# Reading antibody substitutions against an SMI1-KNR4 protein

Target, the SMI1-KNR4 cell-wall protein from Corynebacterium (possibly a single domain of it): MINYEDFVGFDGSDFELGGLSPELLAEGFAFAPDWLPQDFKDFFLDYYSWTVNGTEILPPAPAVVWDNAQMHLFDNFREWYPDREDFYPIAKLNGASYLVFHRKSDGQVECGYYDFTDEAWYGGGPYESFEKWAYALLENKRD

Starting antibody Fv: VH: QVQLQESGAEVMKPGASVKISCKATGYTFTDSFMEWMKQRPGGGLEYIGEINPKIGKPYYNEKFKGKATFTADTSSNTAYMQLSSLTSEDSAVYYCARGMSLDNYWGQGTTLTVSS VL: DIELTQSPATLSVTPGDSVSLSCRASQSVFPLLHWYQQKSHEPPRLLIKYASTLASGIPSRFSGSGSGTDFTLSINSVETEDFGMYFCGQILNDNPTFGGGTKLEIK

Predicted complex (target, then binder):
């Protein structure tokens, strides 16, 4: 479970405390792949959003809780990569680079920074979960 | 061989508009974003924004909203940037780049001089 | 905006020296930090992508390191062709930003 207090000294991390009701969460995730990890879904029970490393991590969503940026990201990603249903874009970085979930052939889901031009992972990933990715940011801050 | 060829240098008066072109050859134009960069003399690079040429959808840095307008013409494999309401602050070299320079493909630069 | 602060502003060296250039970010950007070289009247040239990955065609005397907010570009045994400007850049979200640059000049 990601705890915002573990990130208090991390410059560039800002949690929006609160969370979605279970009903809004279910409605938002109905628009997203059904294989998205449970720890990612559960994150939004405690937090509306998380801004970290200059990106905003938002739930897949009805518009009432968030702006249109995540829906725009997802639609654009599907237009560029229509055959890559094994990926979900969490945040766009630049060019062909994204923070993603990737569903492997065995059904396990990994998380990290991925570049679609290089078809490669960066930043020490992939990580085996959203939580592992998040806490790896703290380890990398220490050099 | 990937090449990005920009239009030639421009000298403009304040209040005018200018359109800079970036012709792409050597790859499928719609397969990559096209980014635009500004560099003033002695200064660092500023990101203006990018365009998705497949759907013609632009994204702008907040600083350049209302200043820059991006278009792409897939029949000529050419991206365009229009700068409006020119001032002396717009005097700079402007670059187009493919893949945010991670592919290391940049136009040669277009020098814009705005003088009264 | 994420601010990138480069130091020193100017670095005067003799060919054959080894040097390190610093880039500090106002918040964590690891691994999304890149290094560029720019010679007079030329477009920038990518040297290092994703903090430490050498770009295609770049000599192995260049290397990148760092994490979090502190990044270093190293040049082992500077050659005469290496003199010019060096910029760091970050590519987070649709608001990339760049450092002010370090000028590498002959002593």
């Amino acid at each position: 479970m990601i705890n915002y207090e573990d990130f208090v000294g991390f410059d560039g991390s800002d949690f929006e405390l609160g969370g979605l009701s279970p009903e809004l969460l279910a409605e938002g995730f109905a628009f997203a792949p059904d294989w998205l990890p449970q720890d990612f879904k559960d994150f939004f029970l405690d937090y509306y959003s998380w801004t970290v490393n200059g990106t905003e991590i938002l739930p897949p969503a009805p518009a009432v809780v968030w702006d249109n940026a995540q829906m725009h990201l997802f639609d654009n990603f599907r237009e560029w990569y229509p055959d890559r249903e094994d990926f979900y874009p969490i945040a766009k970085l630049n060019g062909a680079s994204y923070l993603v979930f990737h569903r492997k052939s065995d059904g396990q889901v990994e998380c990290g920074y991925y570049d679609f031009t290089d078809e490669a992972w960066y930043g020490g990933g992939p990580y085996e979960s959203f939580e592992k990715w998040a806490y790896a940011l703290l380890e990398n801050k220490r050099d | 061989q990937v090449q990005l060829q920009e239009s030639g240098a421009e000298v403009m008066k304040p209040g005018a508009s200018v359109k800079i072109s970036c012709k792409a050859t050597g790859y499928t134009f719609t397969d990559s974003f096209m980014e635009w960069m500004k560099q003033r003399p002695g200064g660092g690079l500023e990101y203006i924004g990018e365009i998705n040429p497949k759907i013609g959808k632009p994204y702008y840095n907040e600083k350049f909203k209302g200043k820059a307008t991006f278009t792409a013409d897939t029949s000529s494999n050419t991206a365009y940037m229009q700068l409006s309401s020119l001032t002396s602050e717009d005097s700079a070299v402007y670059y187009c780049a493919r893949g945010m320079s991670l592919d290391n493909y940049w136009g040669q630069g277009t020098t814009l001089t705005v003088s009264s | 905006d994420i601010e990138l602060t480069q130091s020193p502003a100017t670095l005067s060296v003799t060919p054959g020296d080894s040097v390190s250039l610093s880039c500090r970010a106002s918040q964590s950007v690891f691994p999304l930090l890149h290094w560029y070289q720019q010679k007079s009247h030329e477009p920038p040239r990518l040297l290092i992508k994703y903090a430490s990955t050498l770009a295609s065609g770049i000599p192995s005397r260049f290397s990148g390191s760092g994490s979090g907010t502190d990044f270093t570009l190293s040049i082992n045994s500077v050659e005469t062709e290496d003199f010019g400007m060096y910029f760091c850049g970050q590519i987070l979200n649709d608001n990339p930003t760049f450092g002010g640059g370090t000028k590498l000049e002959i002593k």

Antibody residues carry H: or L: for the heavy or light chain, numbered sequentially along each; target residues have no prefix. Initially, the heavy chain meets helical Asn76, Glu79 and Trp80. The light chain spans loop residues Phe10 to Gly12, Asn53 and Gly54, and strand residues including Tyr113 and Asp115. Both chains reach Lys92 and Asn94.

All structures and binding effects here, however plausible, are computed rather than measured.

## Trial 1: H:D31Y

How does an aromatic ring fare in CDR-H1?

Result: It scores below the starting design. H:Asp31 only grazes Trp80, and the variant has no reliable pose, so the contacts cannot explain the drop.

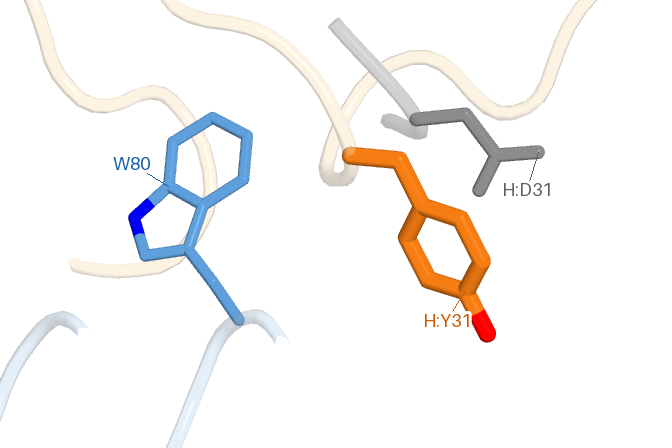
H:D31Y near Trp80, with the old side chain gray, the new one orange and target residues blue. Dashes in these pictures mark polar contacts in a single prediction; the description keeps to bonds found in a majority of the models.

## Trial 2: H:F33Y/L:S28D

What follows from adding a hydroxyl to CDR-H1 and an acid to CDR-L1?

Result: The pair is predicted to bind worse than the start. H:Phe33 packs against Trp80, Lys92 and Gly95, while L:Ser28 meets Phe10 and hydrogen-bonds to Asp11 and Asn53. The new pose is uncertain, and neither substitution can be singled out.

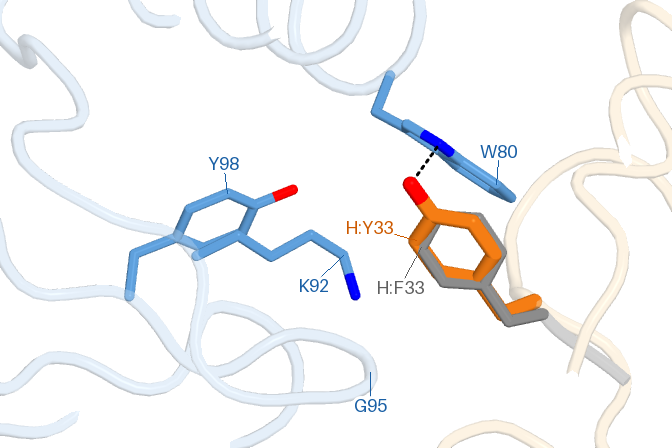
H:F33Y with Trp80, Lys92, Gly95 and Tyr98.

## Trial 3: L:I91E

How does a charge in CDR-L3 compare with isoleucine?

Result: The calculation disfavors it. L:Ile91 rests against Asn94, where burying a carboxylate may be costly, though no dependable pose confirms this.

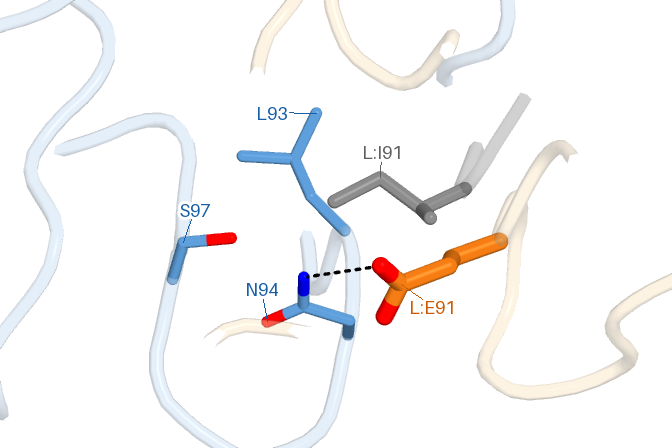
L:I91E with Leu93, Asn94 and Ser97.

## Trial 4: H:F33M/L:I91G

What happens with methionine in CDR-H1 and glycine in CDR-L3?

Result: The pair scores above the start and becomes the current lead. H:Met33 keeps only the ring's Trp80 contact. L:Gly91 exchanges packing on Asn94 for a backbone-to-backbone hydrogen bond, and L:His34 also bonds to Asn94, while L:Leu32 leaves Tyr113. Less bulk may let Asn94 find polar partners, but neither substitution is tested alone.

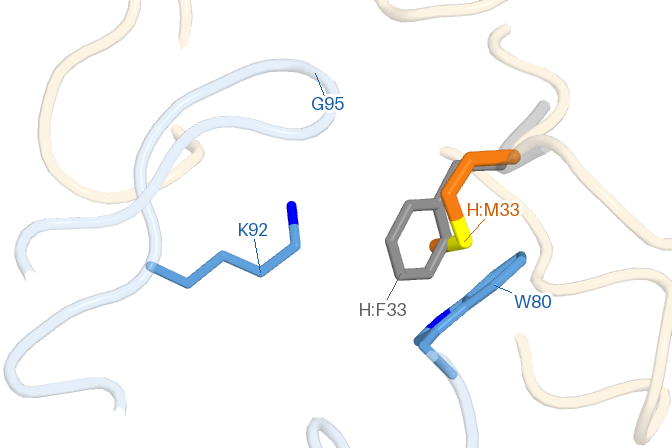
H:F33M with Trp80, Lys92 and Gly95.

## Trial 5: L:L92G

What does a second consecutive glycine do to CDR-L3?

Result: It is predicted to bind better and is carried forward. Leucine's packing on Asn53 and Gly54 fades to light contact, but L:Asn93 gains a backbone-to-backbone bond with Gly54 and L:Leu32 regains Tyr113. A closer backbone fit seems to outweigh losing the salt bridge from L:Asp94 to Lys92.

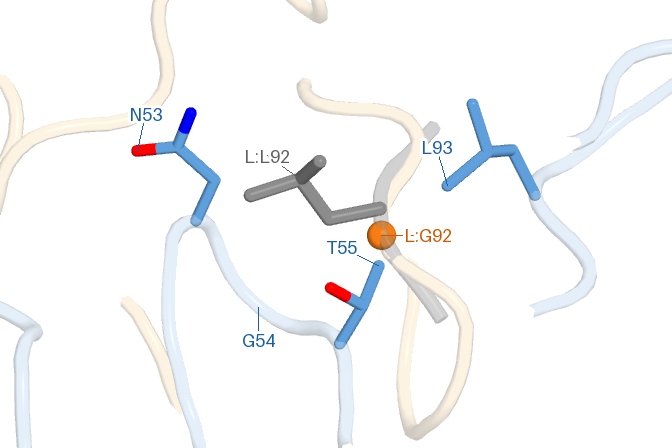
L:L92G with Asn53, Gly54, Thr55 and Leu93.

## Trial 6: L:S28E

Does a longer, acidic side chain in CDR-L1 matter?

Result: It scores level with the current lead and is not kept. Glutamate preserves the Phe10 contact and Asp11 backbone bond, and packs on Asp11 and Lys141, but loses serine's bond to Asn53. These changes may cancel.

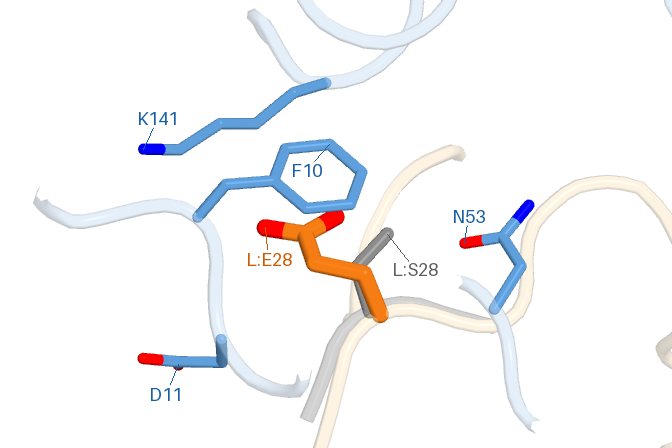
L:S28E with Phe10, Asp11, Asn53 and Lys141.

## Trial 7: H:F29I/H:M100P/L:G91P

How do an isoleucine in CDR-H1 and a proline in each CDR3 fare?

Result: They score far below the current lead, with no trustworthy pose. In the lead, H:Phe29 has no stable target contact, H:Met100 packs on Asn94 and Gly95, and L:Gly91 bonds to Asn94's backbone. Proline restricts the backbone and lacks an amide hydrogen, so either one could disturb this region.

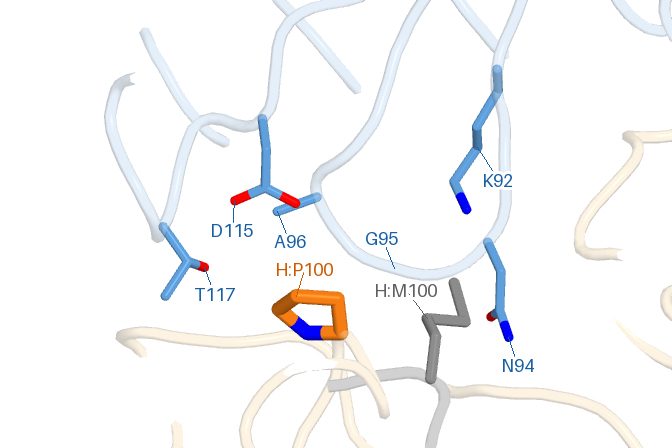
H:M100P with Lys92, Asn94, Gly95 and Asp115.

## Trial 8: H:D31K/L:P96K

What is the effect of a lysine in each chain?

Result: The calculation strongly disfavors the pair. H:Lys31 skims Trp80 just as aspartate does. L:Lys96 presses on Asn94, which proline only brushes, and L:Leu32 loses Tyr113. An unpaired charge beside Asn94 is a possible cause.

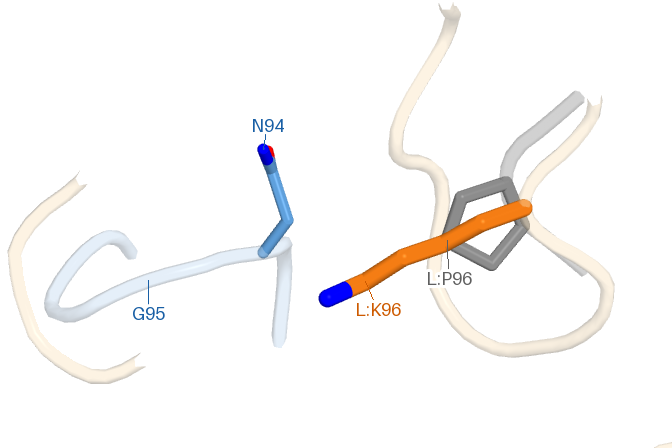
L:P96K with Asn94 and Gly95.

## Trial 9: H:T30I/H:P53A/L:P31E

What comes of replacing a threonine and two loop prolines?

Result: Predicted binding is far worse, and the pose is unresolved. H:Thr30 hardly reaches Trp80, but H:Pro53 packs against it, and L:Pro31 lies on Tyr113 and Gly123. The prolines may supply both loop shape and nonpolar contact.

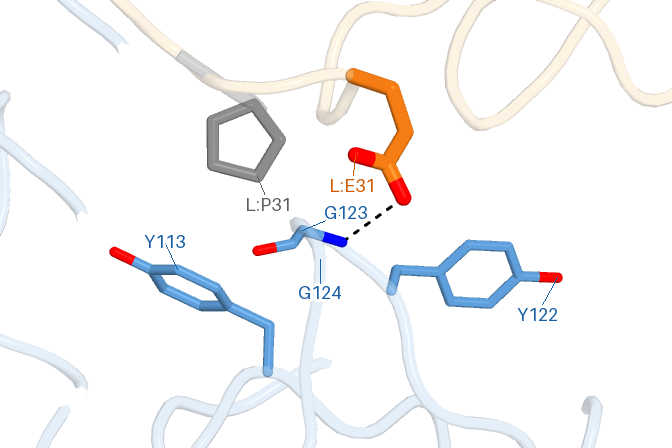
L:P31E with Tyr113, Tyr122 and Gly123.

## Trial 10: H:I55T/L:S28E/L:P96L

How does the CDR-L1 glutamate fare alongside changes in CDR-H2 and CDR-L3?

Result: The combination is favored by the calculation and becomes the current lead. H:Thr55 eases off Glu79, where isoleucine packs, L:Glu28 repeats its earlier contacts, and L:Leu96 has no consistent partner here. Since glutamate alone is neutral, the other substitutions probably contribute, but the contacts show no clear reason.

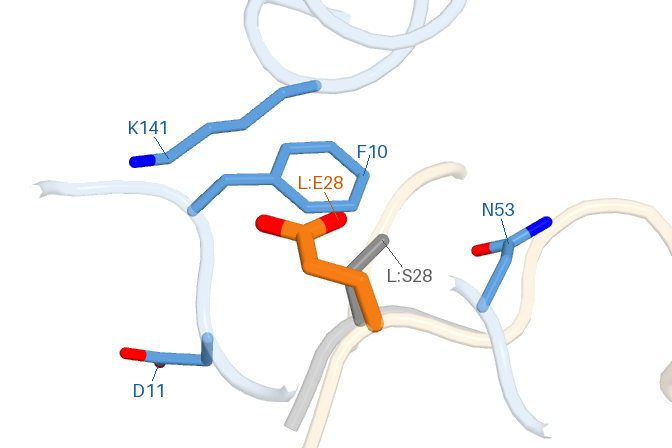
L:S28E with Phe10, Asp11, Asn53 and Lys141.

## Trial 11: H:T55V/H:G99D

What do valine in CDR-H2 and aspartate in CDR-H3 change?

Result: Predicted binding is essentially unchanged, so the current lead stays. H:Val55 remains marginal to Glu79, and H:Asp99 adds only a faint touch of Thr117 to glycine's brush with Gly95. New contacts elsewhere, including H:Glu50 with Lys92 and H:Lys57 with Asn76, bring no net gain.

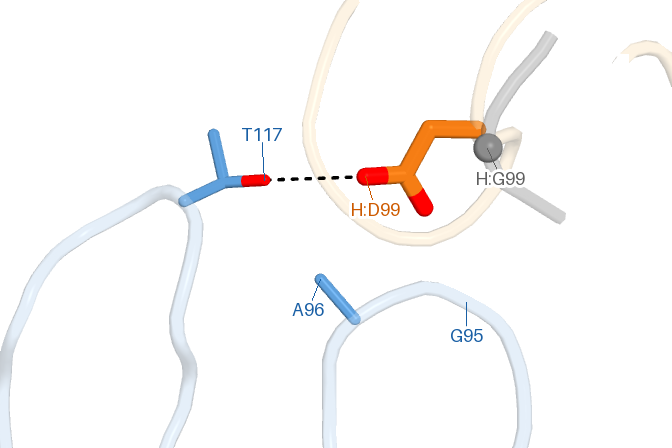
H:G99D with Gly95, Ala96 and Thr117.

## Trial 12: L:P31R/L:D94L

How do arginine in CDR-L1 and leucine in CDR-L3 compare with the current lead?

Result: They score far below it. L:Arg31 gives up proline's packing on Tyr113 and Gly123, and L:Gln27 and L:Glu28 lose Asp11, suggesting a displaced CDR-L1. L:Leu94 merely packs on Lys92, replacing a salt bridge that has reappeared in the lead. That bridge comes and goes, making the proline's loss the likelier cause.

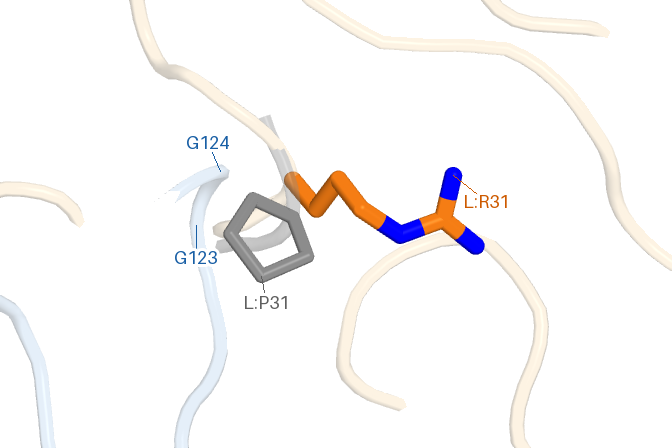
L:P31R with Gly123 and Gly124, the old binder laid onto the new pose.

## Trial 13: H:S101T/H:L102Q

What happens when neighboring CDR-H3 residues become threonine and glutamine?

Result: The pair is predicted to bind better and takes over as the current lead. H:Leu102 only grazes Asn94, whereas glutamine hydrogen-bonds to Asp115 and packs on it and Thr117. H:Thr101 comes within reach of Asn94, unlike serine, and H:Glu50 pairs with Lys92. An amide plausibly suits this polar patch better than leucine, though the substitutions are not separated.

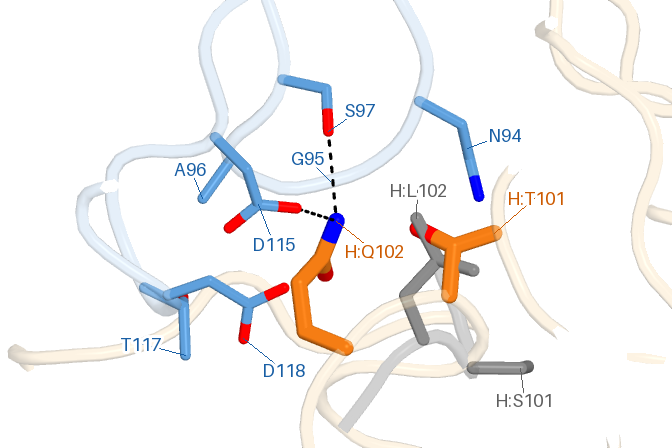
H:S101T/H:L102Q with Asn94, Asp115 and Thr117.

## Trial 14: L:D94S

How does a small, neutral residue compare with the CDR-L3 aspartate?

Result: Serine scores above the current lead and is retained. The aspartate has no lasting contact at this stage, while L:Ser94 makes a backbone hydrogen bond to Asn94, and H:Lys57 gains a salt bridge with Glu79. With H:Glu50 serving Lys92, the second acid may be dispensable.

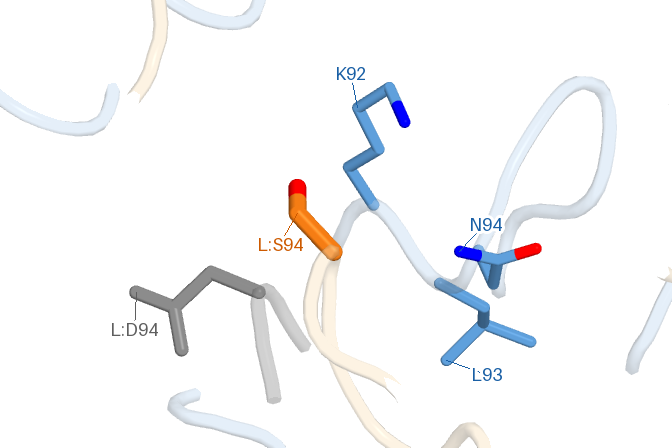
L:D94S with Lys92, Leu93 and Asn94.

## Trial 15: L:G92P

What does a rigid residue do in place of this CDR-L3 glycine?

Result: It is predicted to bind far worse. Proline packs on Gly54 and Leu93, which glycine only skims, and L:His34 and L:Gly91 gain bonds to Asn94. However, H:Glu35 and H:Thr101 lose their bonds to Asn94, and L:Tyr50 its bond to Asp115. The stiffer loop apparently shifts the polar network unfavorably.

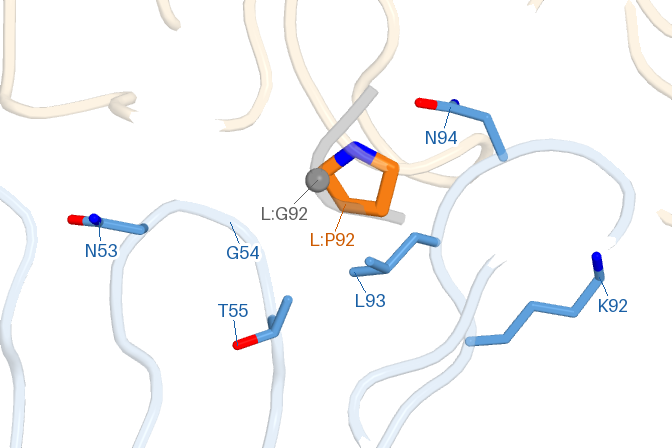
L:G92P with Gly54, Leu93 and Asn94.

## Trial 16: L:L32Q/L:G92S

How do polar replacements in CDR-L1 and CDR-L3 fare together?

Result: The calculation finds little difference, and neither is kept. L:Gln32 retains leucine's Leu93 contact but trades Tyr113 for a hydrogen bond to Ser97. L:Ser92 settles against Gly54, seemingly small enough to fit.

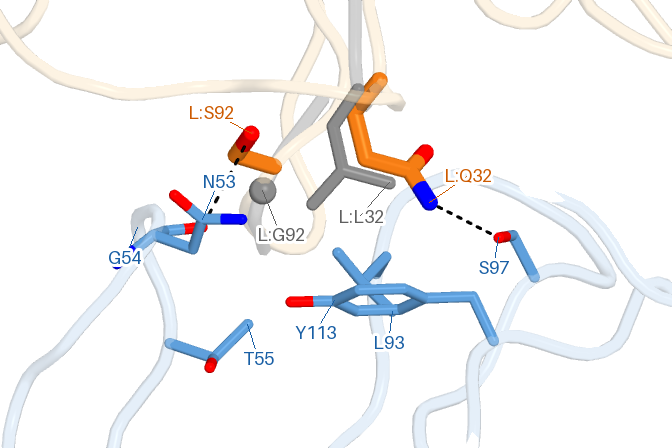
L:L32Q/L:G92S with Gly54, Leu93, Ser97 and Tyr113.

## Trial 17: H:S32D/L:L32Y

What follows from an acid in CDR-H1 and an aromatic ring in CDR-L1?

Result: The pair is heavily disfavored by the calculation. H:Asp32 grazes Thr117 as well as Trp80, and L:Tyr32 keeps leucine's partners, Leu93 and Tyr113. Yet H:Glu35 and H:Thr101 again lose their bonds to Asn94. Either the added bulk or the charge could be responsible.

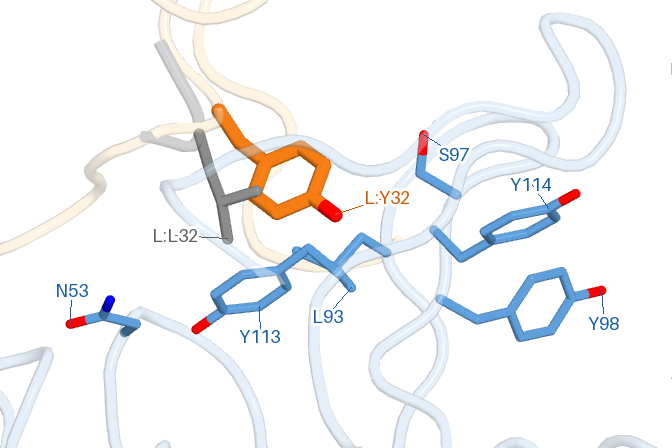
L:L32Y with Leu93, Ser97 and Tyr113.

## The resulting design

The best design comes from trial 14 and carries H:F33M/H:I55T/H:S101T/H:L102Q/L:S28E/L:I91G/L:L92G/L:D94S/L:P96L. It scores far above the start, with a confidently predicted interface.

Final sequence: VH: QVQLQESGAEVMKPGASVKISCKATGYTFTDSMMEWMKQRPGGGLEYIGEINPKTGKPYYNEKFKGKATFTADTSSNTAYMQLSSLTSEDSAVYYCARGMTQDNYWGQGTTLTVSS VL: DIELTQSPATLSVTPGDSVSLSCRASQEVFPLLHWYQQKSHEPPRLLIKYASTLASGIPSRFSGSGSGTDFTLSINSVETEDFGMYFCGQGGNSNLTFGGGTKLEIK

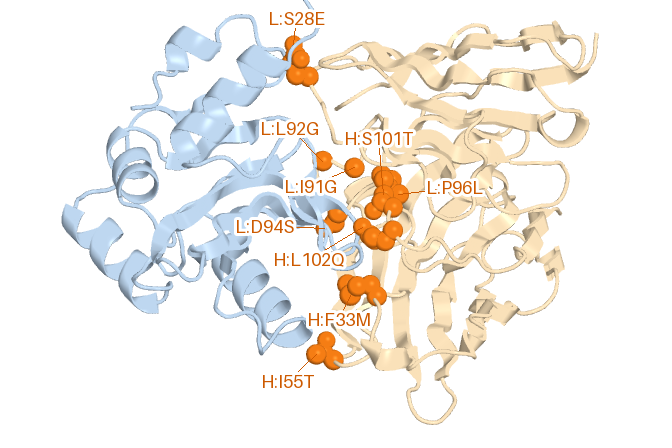
The final complex, with the target pale blue, the binder pale orange and side chains that differ from the start as orange spheres.

## What this target wants

The predictions favor uncrowded polar partners around Asn94: the side chains of H:Glu35 and H:Thr101, with backbone bonds involving H:Gln102 and L:Ser94. Nearby, they favor small residues in CDR-L3, notably glycine at L:91 and L:92. Asp115 takes hydrogen bonds from H:Gln102 and L:Tyr50.

Nonpolar contacts flank this center, with H:Met33 on Trp80, L:Pro31 on Tyr113 and Gly123, and L:Leu32 on Leu93 and Tyr113. Complementary charges complete the modelled interface: H:Glu50 with Lys92, H:Lys57 with Glu79, and L:Lys49 with Asp118.

The calculations argue against glutamate at L:91 and proline at L:92. Less certainly, since these changes come in combinations, they discourage replacing L:Pro31 with a charged residue or introducing lysine at L:96, tyrosine at L:32, or proline at L:91 or H:100. Added packing is not favored when it costs the hydrogen bonds around Asn94.